# Reading an antibody interface on acyl carrier protein

The target is acyl carrier protein from a Paenibacillus species, possibly just one domain of it. It is the small protein that holds fatty-acid chains while they are being built. The binder is an antibody Fv, one heavy and one light variable domain, and residues are numbered straight along each chain.

Target, acyl carrier protein: MELSKENIKQLISNVIEVTGEEGADTPLVIGDDVPLDTLGLDSMSFIRLILAIEQAFGIEFADEALMMENFETVNKIVEHVAKVTMVQPSP

Starting design, heavy chain then light chain: VH: QVQLVQSGAEVKKPGSSVKVSCKASGYTFTESYINWVRQAPGQGLEWMGEIDPENGKTYYNEKFKAKATITADKSTSTAYMELSSLRSEDTAVYYCARVSFSGEELDIYWGQGTTVTVSS VL: DIQMTQSPSSLSASVGDRVTITCRASQDILIFLNWYQQKPGKAPKLLIYYADDLSSGVPSRFSGSGSGTDFTFTISSLQPEDIATYFCQQDYIRPYTFGGGTKVEIK

Predicted complex (target, then binder):
């Protein structure tokens, strides 16, 4: 999978249910610096997110990197995946 | 020992309601989600929804959102599922299941099931 | 919703045979695929999670493989106690959907 904010946001939306406006096909909007726990990320969904990221990018995070603060926002997640993959994220 | 003990079998008339209980023991109730799954006679399994017992947040399969209400009582370590406006097609075995993680290892433990029969 | 297509719906095999069951997801579920065993009148029992990880206490003759959309469950040498119905389930995206099941019988 290409490392981009859009792809990271898709993985997040698959793991947590973000409440949106009813009716229209409104795109899911996750702010780049919005704390994910305010969107419903909890300890169980955090584990699911970690596994989804590892599978999607073919990586394995070190145990000491598995802290919720390292995955607090989209920007932090992109930063940590880029560090592990040695790949510059797409805008 | 993890245990999920469900309430006993129910025979109900169409139009009535039923509340199935799922009493948890052997672990910290608020640290694991409780899932509800149904199985109609001779049929496969259908996921109905789940609850986070810590804060009461629920997620429903849209198919069952108007039929089922899932709740949890932290003080008794008991999850509940209430089915309303029962019809004959609601006849099934209803399971609760504990979904938990130990690190990244997944464990899923099932209750014994509660048979609900809806007949005139 | 993600549809899980499981095949075959039933099979008969002899003790000692290799048994293979397949499960196909209607969209990418990465590795988030569970396999359950259900004996008549009993609750399902988790055998395999994350497509290929054996649950605690499950005999090593059970195995799983696959990722993405195509998954395989294998019993390397069928035993009499393995007579059951087997289900796959994706638990990636809600609602967490099950395959239709495979009833395994002894010839």
């Amino acid at each position: 999978m290409e490392l981009s904010k859009e792809n990271i946001k898709q993985l997040i939306s698959n793991v947590i249910e973000v409440t949106g406006e009813e009716g229209a096909d409104t795109p899911l909007v996750i702010g780049d610096d919005v704390p994910l726990d305010t969107l419903g990320l909890d300890s169980m969904s955090f584990i699911r997110l970690i596994l989804a990221i590892e599978q999607a990018f073919g990586i394995e995070f070190a145990d000491e990197a598995l802290m919720m603060e390292n995955f607090e926002t989209v920007n932090k997640i992109v930063e940590h995946v880029a560090k592990v993959t040695m790949v510059q994220p797409s805008p | 020992q993890v245990q999920l003990v469900q309430s006993g079998a129910e025979v109900k008339k169409p139009g009535s309601s039923v509340k199935v209980s799922c009493k948890a023991s052997g672990y910290t109730f608020t640290e694991s989600y409780i899932n509800w799954v149904r199985q109609a006679p001779g049929q496969g399994l259908e996921w109905m929804g789940e609850i986070d017992p810590e804060n009461g947040k629920t997620y429903y399969n849209e198919k069952f959102k108007a039929k089922a209400t899932i709740t949890a009582d932290k003080s008794t370590s008991t999850a509940y599922m209430e089915l309303s406006s029962l019809r004959s097609e609601d006849t099934a075995v209803y399971y609760c299941a504990r979904v938990s993680f130990s690190g990244e290892e997944l464990d899923i433990y099932w209750g014994q099931g509660t048979t609900v029969t809806v007949s005139s | 919703d993600i549809q899980m297509t499981q095949s075959p719906s039933s099979l008969s095999a002899s003790v000692g045979d290799r048994v293979t069951i397949t499960c196909r997801a209607s969209q990418d579920i990465l590795i988030f695929l569970n396999w359950y065993q259900q004996k008549p009148g009993k609750a399902p029992k988790l055998l395999i999670y994350y497509a290929d990880d054996l649950s605690s206490g499950v005999p090593s003759r059970f195995s799983g493989s696959g990722s993405g959309t195509d998954f395989t469950f294998t019993i390397s040498s069928l035993q009499p106690e393995d007579i059951a119905t087997y289900f796959c389930q994706q638990d990636y995206i809600r609602p967490y959907t099950f395959g239709g099941g495979t009833k395994v019988e002894i010839k």

Now the site. Most of it is helix: L11, N14, V15 and I16 on one stretch, then L39 and the run from M44 to Q55. Loops add E17, G40, D42, E60, F61 and L66. So we have a greasy surface, with M44, I47, I50 and L51 among its members, edged by the acids E17, D42, E54 and E60. R48 is the one positive charge.

Each round makes one or two replacements in the parent, the best design so far. Structures and binding changes alike are computed, by a model that judges predicted interfaces; nothing here is measured.

## Light F32->I

We start in CDR-L1. In the parent, light F32 lays its aromatic ring against target L51 and A52. The replacement is isoleucine, still greasy but branched and without a ring.

All told, the light F32->I variant is predicted to bind the target far more weakly. The parent stays. The model no longer places I32 with any confidence, so there are no new contacts to read. Losing the flat ring is a plausible reason.

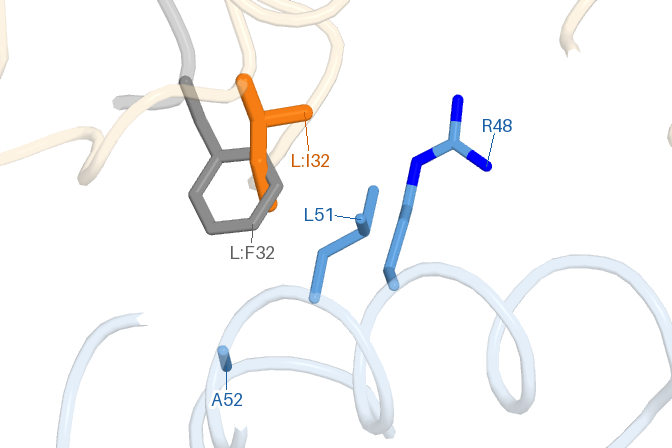
Light F32->I beside target R48, L51 and A52, with the old side chain gray, the new one orange and the target blue. The close-ups each come from a single predicted structure, whose polar contacts are dashed; the text follows the consensus of the predictions, so the two can differ.

## Light F32->M

Same position, same parent, same contacts with L51 and A52. This time the replacement is methionine: long, flexible and greasy.

With light F32->M, the binder is expected to bind far less tightly, and the parent is unchanged. Again the new side chain has no reliable placement. Methionine has length but no aromatic ring, which fits the same inference.

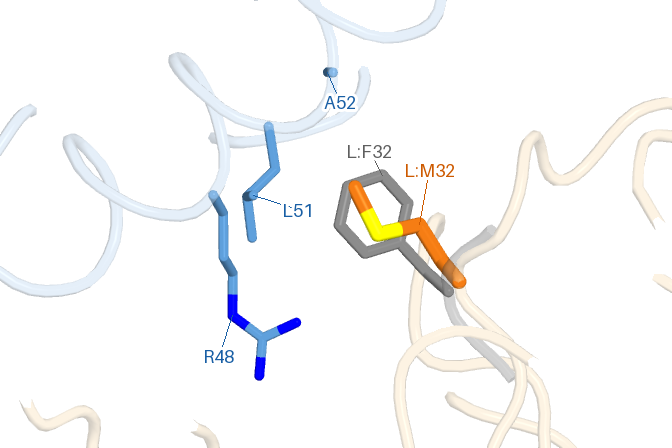
Light F32->M beside target R48, L51 and A52.

## Heavy S32->I + light R94->I

Two replacements together now. Heavy S32, in CDR-H1, only grazes target M44. Light R94, in CDR-L3, makes similarly slight contact with V15. Both become isoleucine.

Summary line: heavy S32->I + light R94->I and predicted binding to the target. Direction: downward, by a wide margin. The parent stays. Neither isoleucine gets a trustworthy position. One possible factor is the loss of a positive charge near an acidic target, but the pair can't be separated.

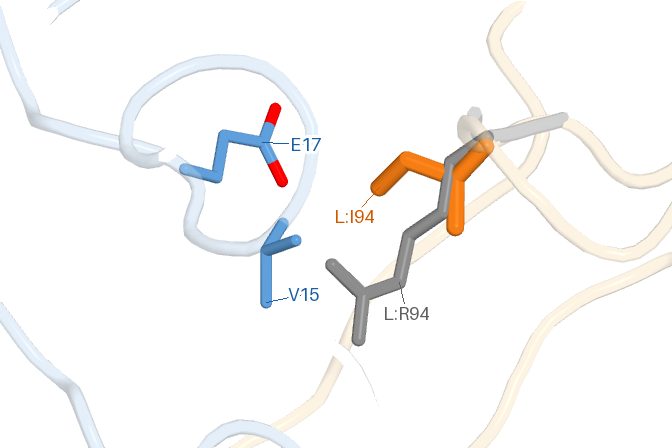
Light R94->I laid onto the earlier design's pose, near target V15 and E17.

## Heavy E104->Y + light D91->S

Heavy E104 sits in CDR-H3. It rests against target L51, but its negative charge is close to E54, also negative. Light D91, in CDR-L3, hydrogen-bonds to R48 through its backbone. Tyrosine goes in at 104, serine at 91.

All told, the heavy E104->Y + light D91->S variant is predicted to bind far more weakly, so the parent carries on. Neither new residue is placed dependably. Serine gives up an acid near positively charged R48, which may hurt, but tyrosine could equally be to blame.

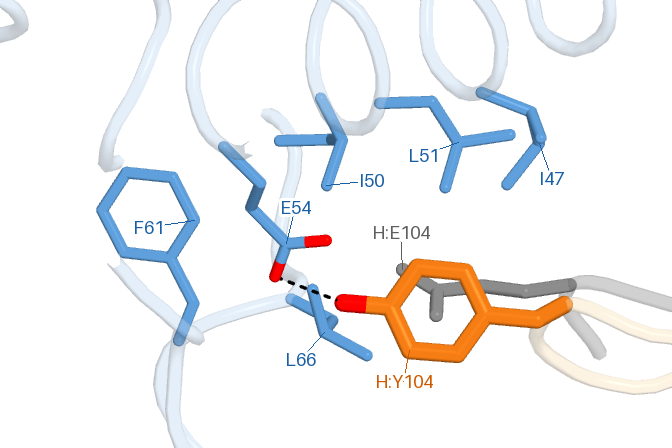
Heavy E104->Y near target I47, I50, L51, E54, F61 and L66.

## Heavy E104->Q

Here is position 104 on its own. Glutamate touches L51 and sits near like-charged E54; glutamine is almost the same size, but neutral.

With heavy E104->Q, the binder is expected to bind less tightly, and the parent holds. Q104 has no well-defined pose. This is a puzzle: taking away a repulsive charge ought to help, and the contacts don't explain why it doesn't.

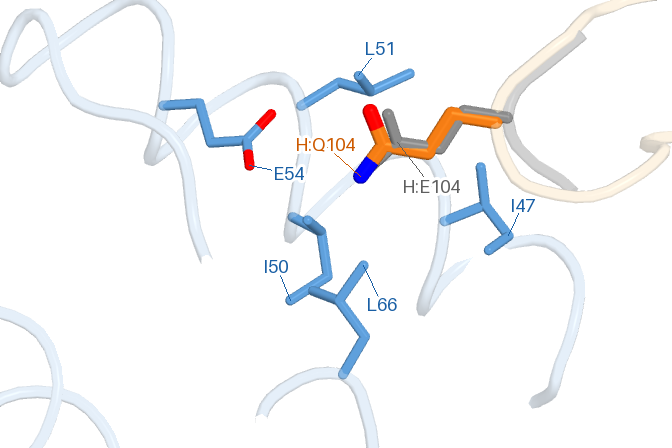
Heavy E104->Q near target I47, I50, L51, E54 and L66.

## Light F32->L

Back to the light-chain phenylalanine against L51 and A52. Leucine is greasy and fairly bulky, but it is not aromatic.

Summary line: light F32->L and predicted binding to the target. Direction: downward, and steeply. We keep the parent. L32 can't be placed with confidence either. Grease alone, it seems, doesn't replace the ring.

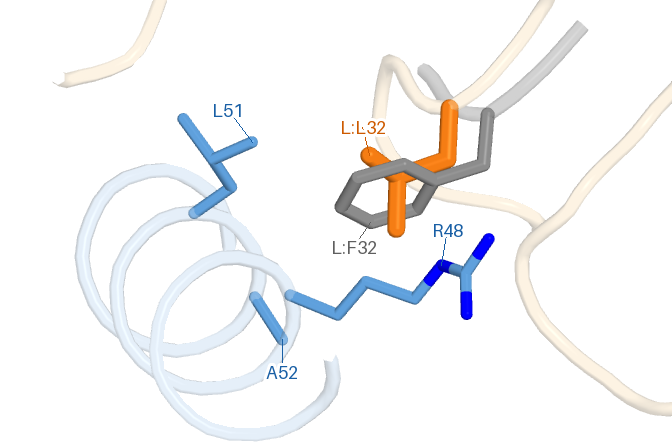
Light F32->L beside target R48, L51 and A52.

## Light F32->V + light D91->E

Two light-chain replacements. Valine, smaller than phenylalanine, takes the place facing L51 and A52. Glutamate replaces D91, whose backbone bonds to R48; the charge stays and the side chain grows longer.

All told, the light F32->V + light D91->E variant is predicted to bind the target far more weakly. The parent remains. Both new residues lack a reliable pose. The missing ring at 32 is a likely contributor, given the single replacements there, but the share due to D91->E is unknown.

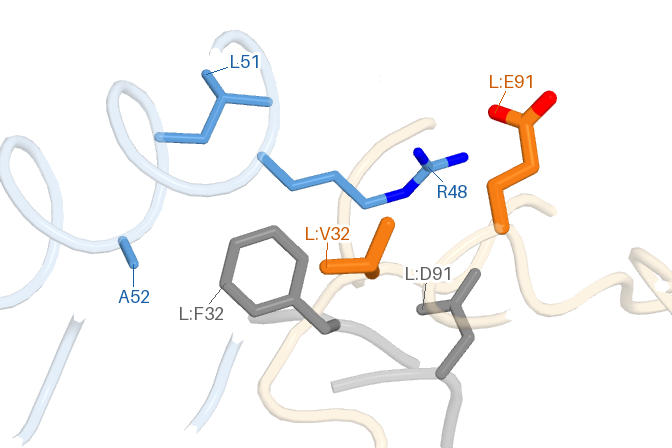
Light F32->V + light D91->E near target R48, L51 and A52.

## Heavy F101->I

Over to CDR-H3, where heavy F101 lies against target M44 and I47. Isoleucine replaces it: the same kind of swap we saw at light 32, in a different neighborhood.

With heavy F101->I, the binder is expected to bind more tightly, and this variant becomes the new parent. I101 keeps M44 and I47 and adds contact with R48, while heavy Y59 loses its contact with E17. A smaller, branched side chain may simply suit this greasy patch better.

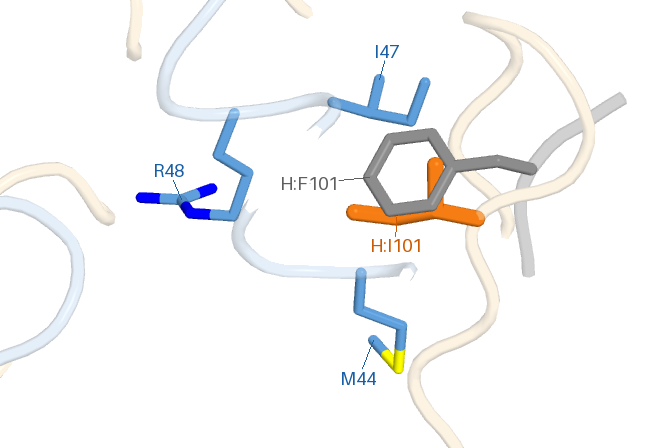
Heavy F101->I against target M44, I47 and R48.

## Heavy E104->S + light I93->P

The parent now carries I101. Its E104 still meets L51 and still sits near E54. Light I93, in CDR-L3, rests on target N14. Serine goes in at heavy 104 and proline at light 93.

Summary line: heavy E104->S + light I93->P and predicted binding to the target. Direction: downward, with a large drop. The parent stays. Neither residue has a dependable position. Serine is too small to replace much of glutamate's contact, and proline stiffens a loop; either could matter.

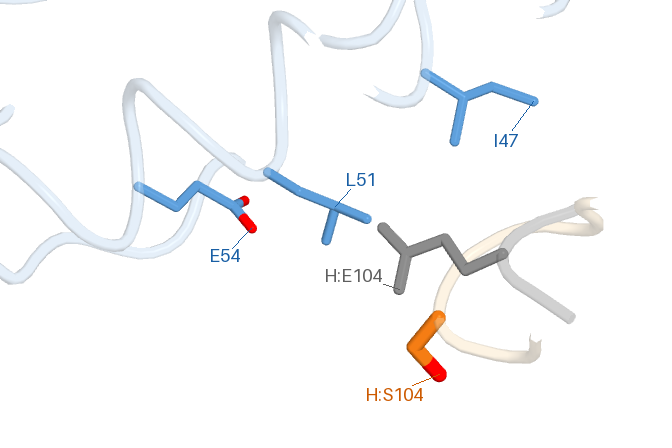
Heavy E104->S near target I47, L51 and E54.

## Heavy E104->R

Position 104 once more, with glutamate against L51 and close to E54. Arginine reverses the charge and adds length.

All told, the heavy E104->R variant is predicted to bind the target more strongly, and it becomes the parent. R104 forms a salt bridge with E54, and its side chain hydrogen-bonds to the backbone of F61. The likely reason is charge: a clash of like charges becomes an attraction, something neutral glutamine could not offer.

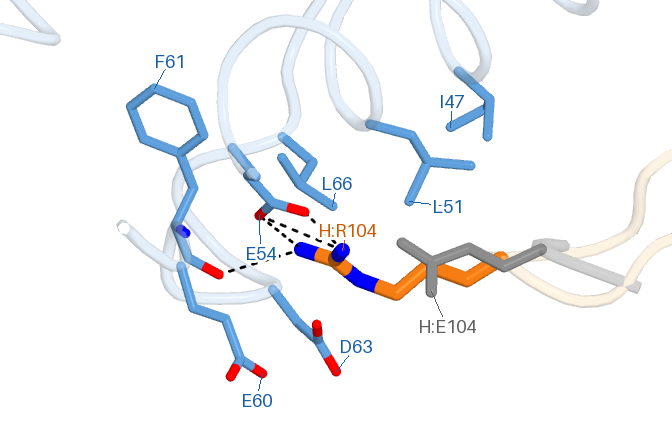
Heavy E104->R near target I47, L51, E54, E60, F61, D63 and L66.

## Heavy D52->Y

Now CDR-H2. Heavy D52 holds its negative charge close to target D42, another acid. Tyrosine is neutral, larger and aromatic.

With heavy D52->Y, the binder is expected to bind just as tightly, so the parent is kept. Y52 makes only light contact with D42 and S43. Elsewhere, heavy Y33 settles against D42 and heavy V99 reaches M44, but I101 lets go of R48. Perhaps these gains and losses cancel out.

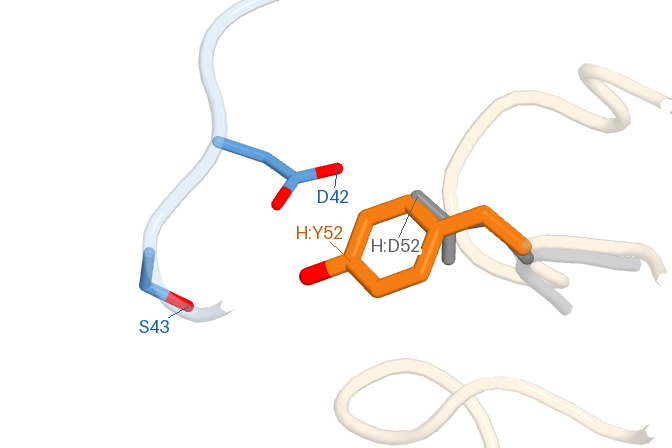
Heavy D52->Y near target D42 and S43.

## Light I31->W

Next door to the light-chain phenylalanine, light I31 sits against target Q55. Tryptophan is much bigger, and aromatic.

Summary line: light I31->W and predicted binding to the target. Direction: downward, and far. The parent holds. Yet W31 still touches Q55, and heavy R104 even picks up L51. The listed contacts don't account for the loss; the sheer bulk of tryptophan may carry a cost they don't show.

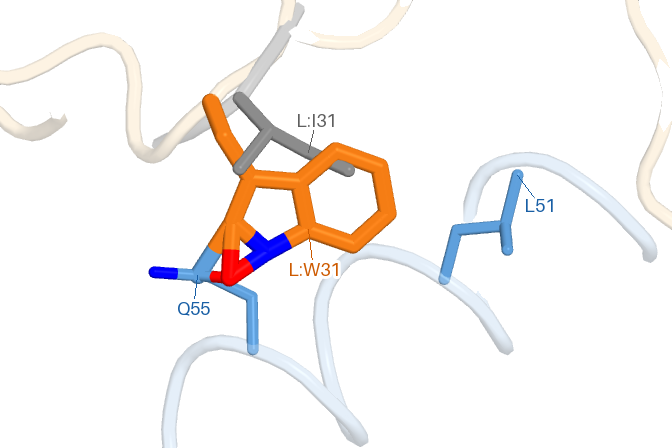
Light I31->W near target L51 and Q55.

## Heavy L106->I

Heavy L106 is in CDR-H3 but has no lasting contact with the target. Isoleucine has the same atoms, branched differently.

All told, the heavy L106->I variant is predicted to bind more weakly, and the parent stays. I106 doesn't reach the target either. Around it, Y33 gains D42 and V99 gains M44, while I101 loses R48 and light R94 comes close to R48, positive near positive. That repulsion may play a part, but the contacts don't settle the matter.

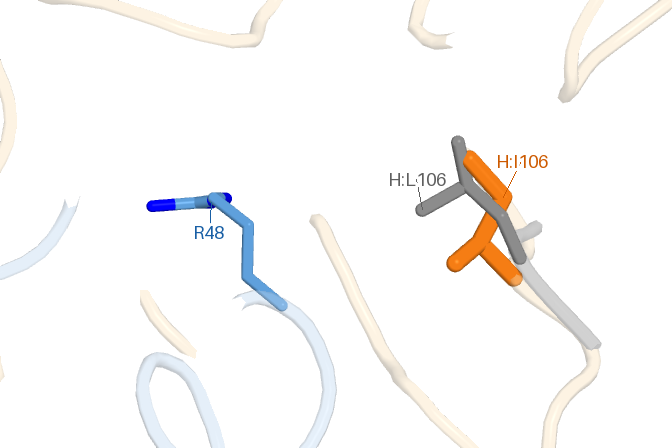
Heavy L106->I, with target R48 drawn.

## Light D91->Y + light I93->T

Two replacements in CDR-L3. In this parent, D91 pairs with target R48 twice over, through a backbone hydrogen bond and a salt bridge. I93 rests on N14. Tyrosine and threonine replace them.

With light D91->Y + light I93->T, the binder is expected to bind far less tightly. No change of parent. Neither side chain is confidently placed. Tyrosine cannot keep a salt bridge to R48, which may matter, though I93->T is not ruled out.

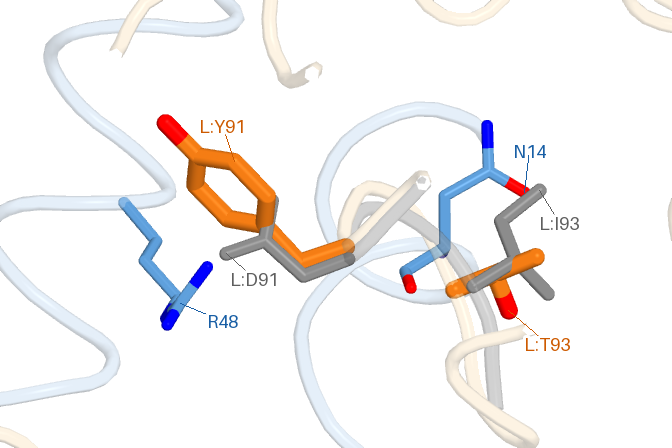
Light D91->Y + light I93->T laid onto the earlier design's pose, near target N14 and R48.

## Heavy G103->L

Heavy G103, beside R104, just brushes target I47. Leucine gives this bare position a greasy side chain.

Summary line: heavy G103->L and predicted binding to the target. Direction: downward. The parent stays, even though L103 now meets I50 and L66, R104 adds a salt bridge with E60, and light Y96 hydrogen-bonds to R48. Against that, I101 loses R48 and R104 loses its bond to F61. The contacts are mixed; glycine's small size may be worth more here than added grease.

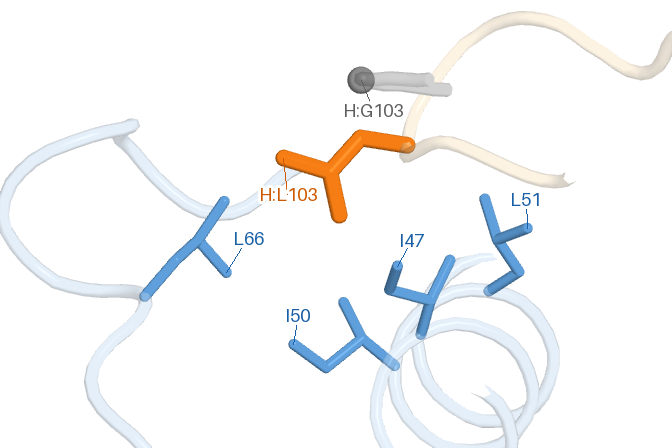
Heavy G103->L, with the old binder laid onto the new pose, near target I47, I50, L51 and L66.

## Heavy Y33->T + light Y92->D

Two tyrosines go at once. Heavy Y33 hydrogen-bonds to D42 and leans on M44. Light Y92 hydrogen-bonds to N14 and lies against it. Threonine and aspartate take their places.

All told, the heavy Y33->T + light Y92->D variant is predicted to bind the target far more weakly, and the parent survives. T33 keeps M44 but not the bond to D42, D92 hardly meets N14, and I101 loses R48. Losing two large aromatic side chains that also hydrogen-bond is a fair explanation, with no way to divide the blame.

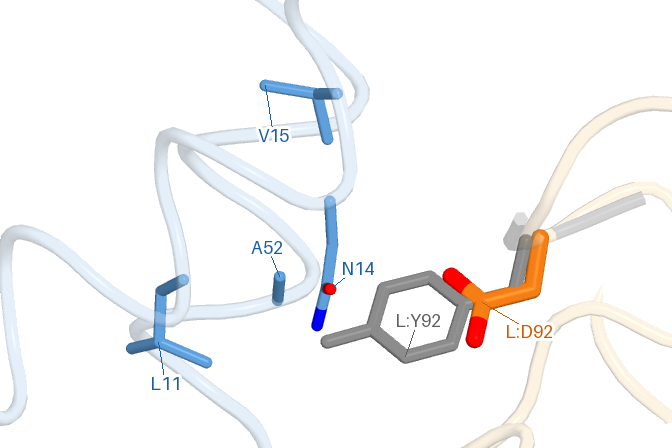
Light Y92->D near target L11, N14, V15 and A52.

## Heavy D52->H + light D53->K

Heavy D52 is still close to like-charged D42. Light D53, in CDR-L2, has no firm contact with the target. Histidine goes in at 52, lysine at 53.

With heavy D52->H + light D53->K, the binder is expected to bind more tightly, and this variant becomes the parent. H52 only skims D42, and K53 still has no firm partner. Y33 now lies against D42 as well, while R104 gives up its bond to F61. Both replacements remove negative charge facing an acidic target, which may help, but the two effects can't be told apart.

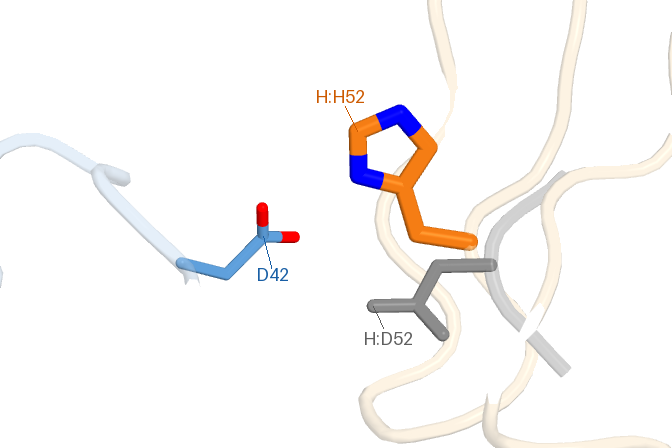
Heavy D52->H near target D42.

## The design we end with

The last parent is the best overall, predicted to bind far more strongly than the start. It carries heavy D52->H, F101->I and E104->R, plus light D53->K.

Final design, heavy chain then light chain: VH: QVQLVQSGAEVKKPGSSVKVSCKASGYTFTESYINWVRQAPGQGLEWMGEIHPENGKTYYNEKFKAKATITADKSTSTAYMELSSLRSEDTAVYYCARVSISGRELDIYWGQGTTVTVSS VL: DIQMTQSPSSLSASVGDRVTITCRASQDILIFLNWYQQKPGKAPKLLIYYADKLSSGVPSRFSGSGSGTDFTFTISSLQPEDIATYFCQQDYIRPYTFGGGTKVEIK

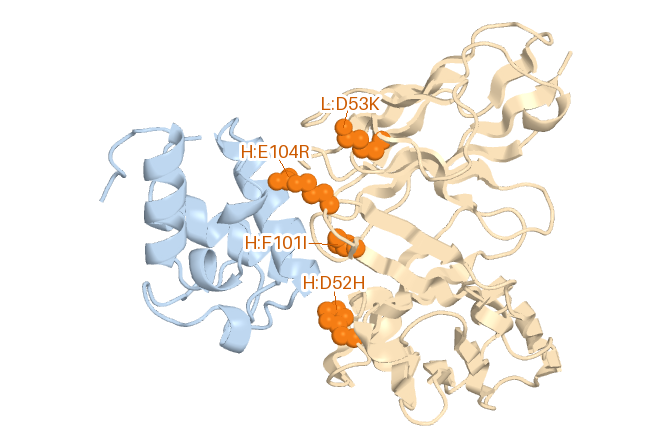
The whole final complex, target pale blue and binder pale orange, with side chains that differ from the start as orange spheres.

## What this target wants from a binder

The predictions favor greasy contact in the middle and positive charge toward the acids. At light 32, facing L51 and A52, they favor an aromatic ring: isoleucine, methionine and leucine each fail alone, and valine fails in company. At heavy 101, against M44, I47 and R48, they prefer isoleucine to phenylalanine. Greasy residues are not interchangeable; each spot has its own shape.

At heavy 104, they favor arginine, opposite E54. Removing the negative charge is not enough, since glutamine alone does worse. At heavy 52, near D42, the acid can go: tyrosine changes little, and histidine appears in a better design, though alongside light D53->K.

Some positions are best left alone on this evidence: isoleucine at light 31, glycine at heavy 103 and leucine at heavy 106. Keeping tyrosine at heavy 33 and light 92, aspartate at light 91 and isoleucine at light 93 also looks prudent, but those were only changed in pairs, so the case is softer.

What to avoid, then, is an acid beside D42 or E54, a ringless side chain at light 32, and added bulk at light 31 or heavy 103. And new contacts alone are no guarantee: leucine at heavy 103 gains several and is still predicted to bind more weakly.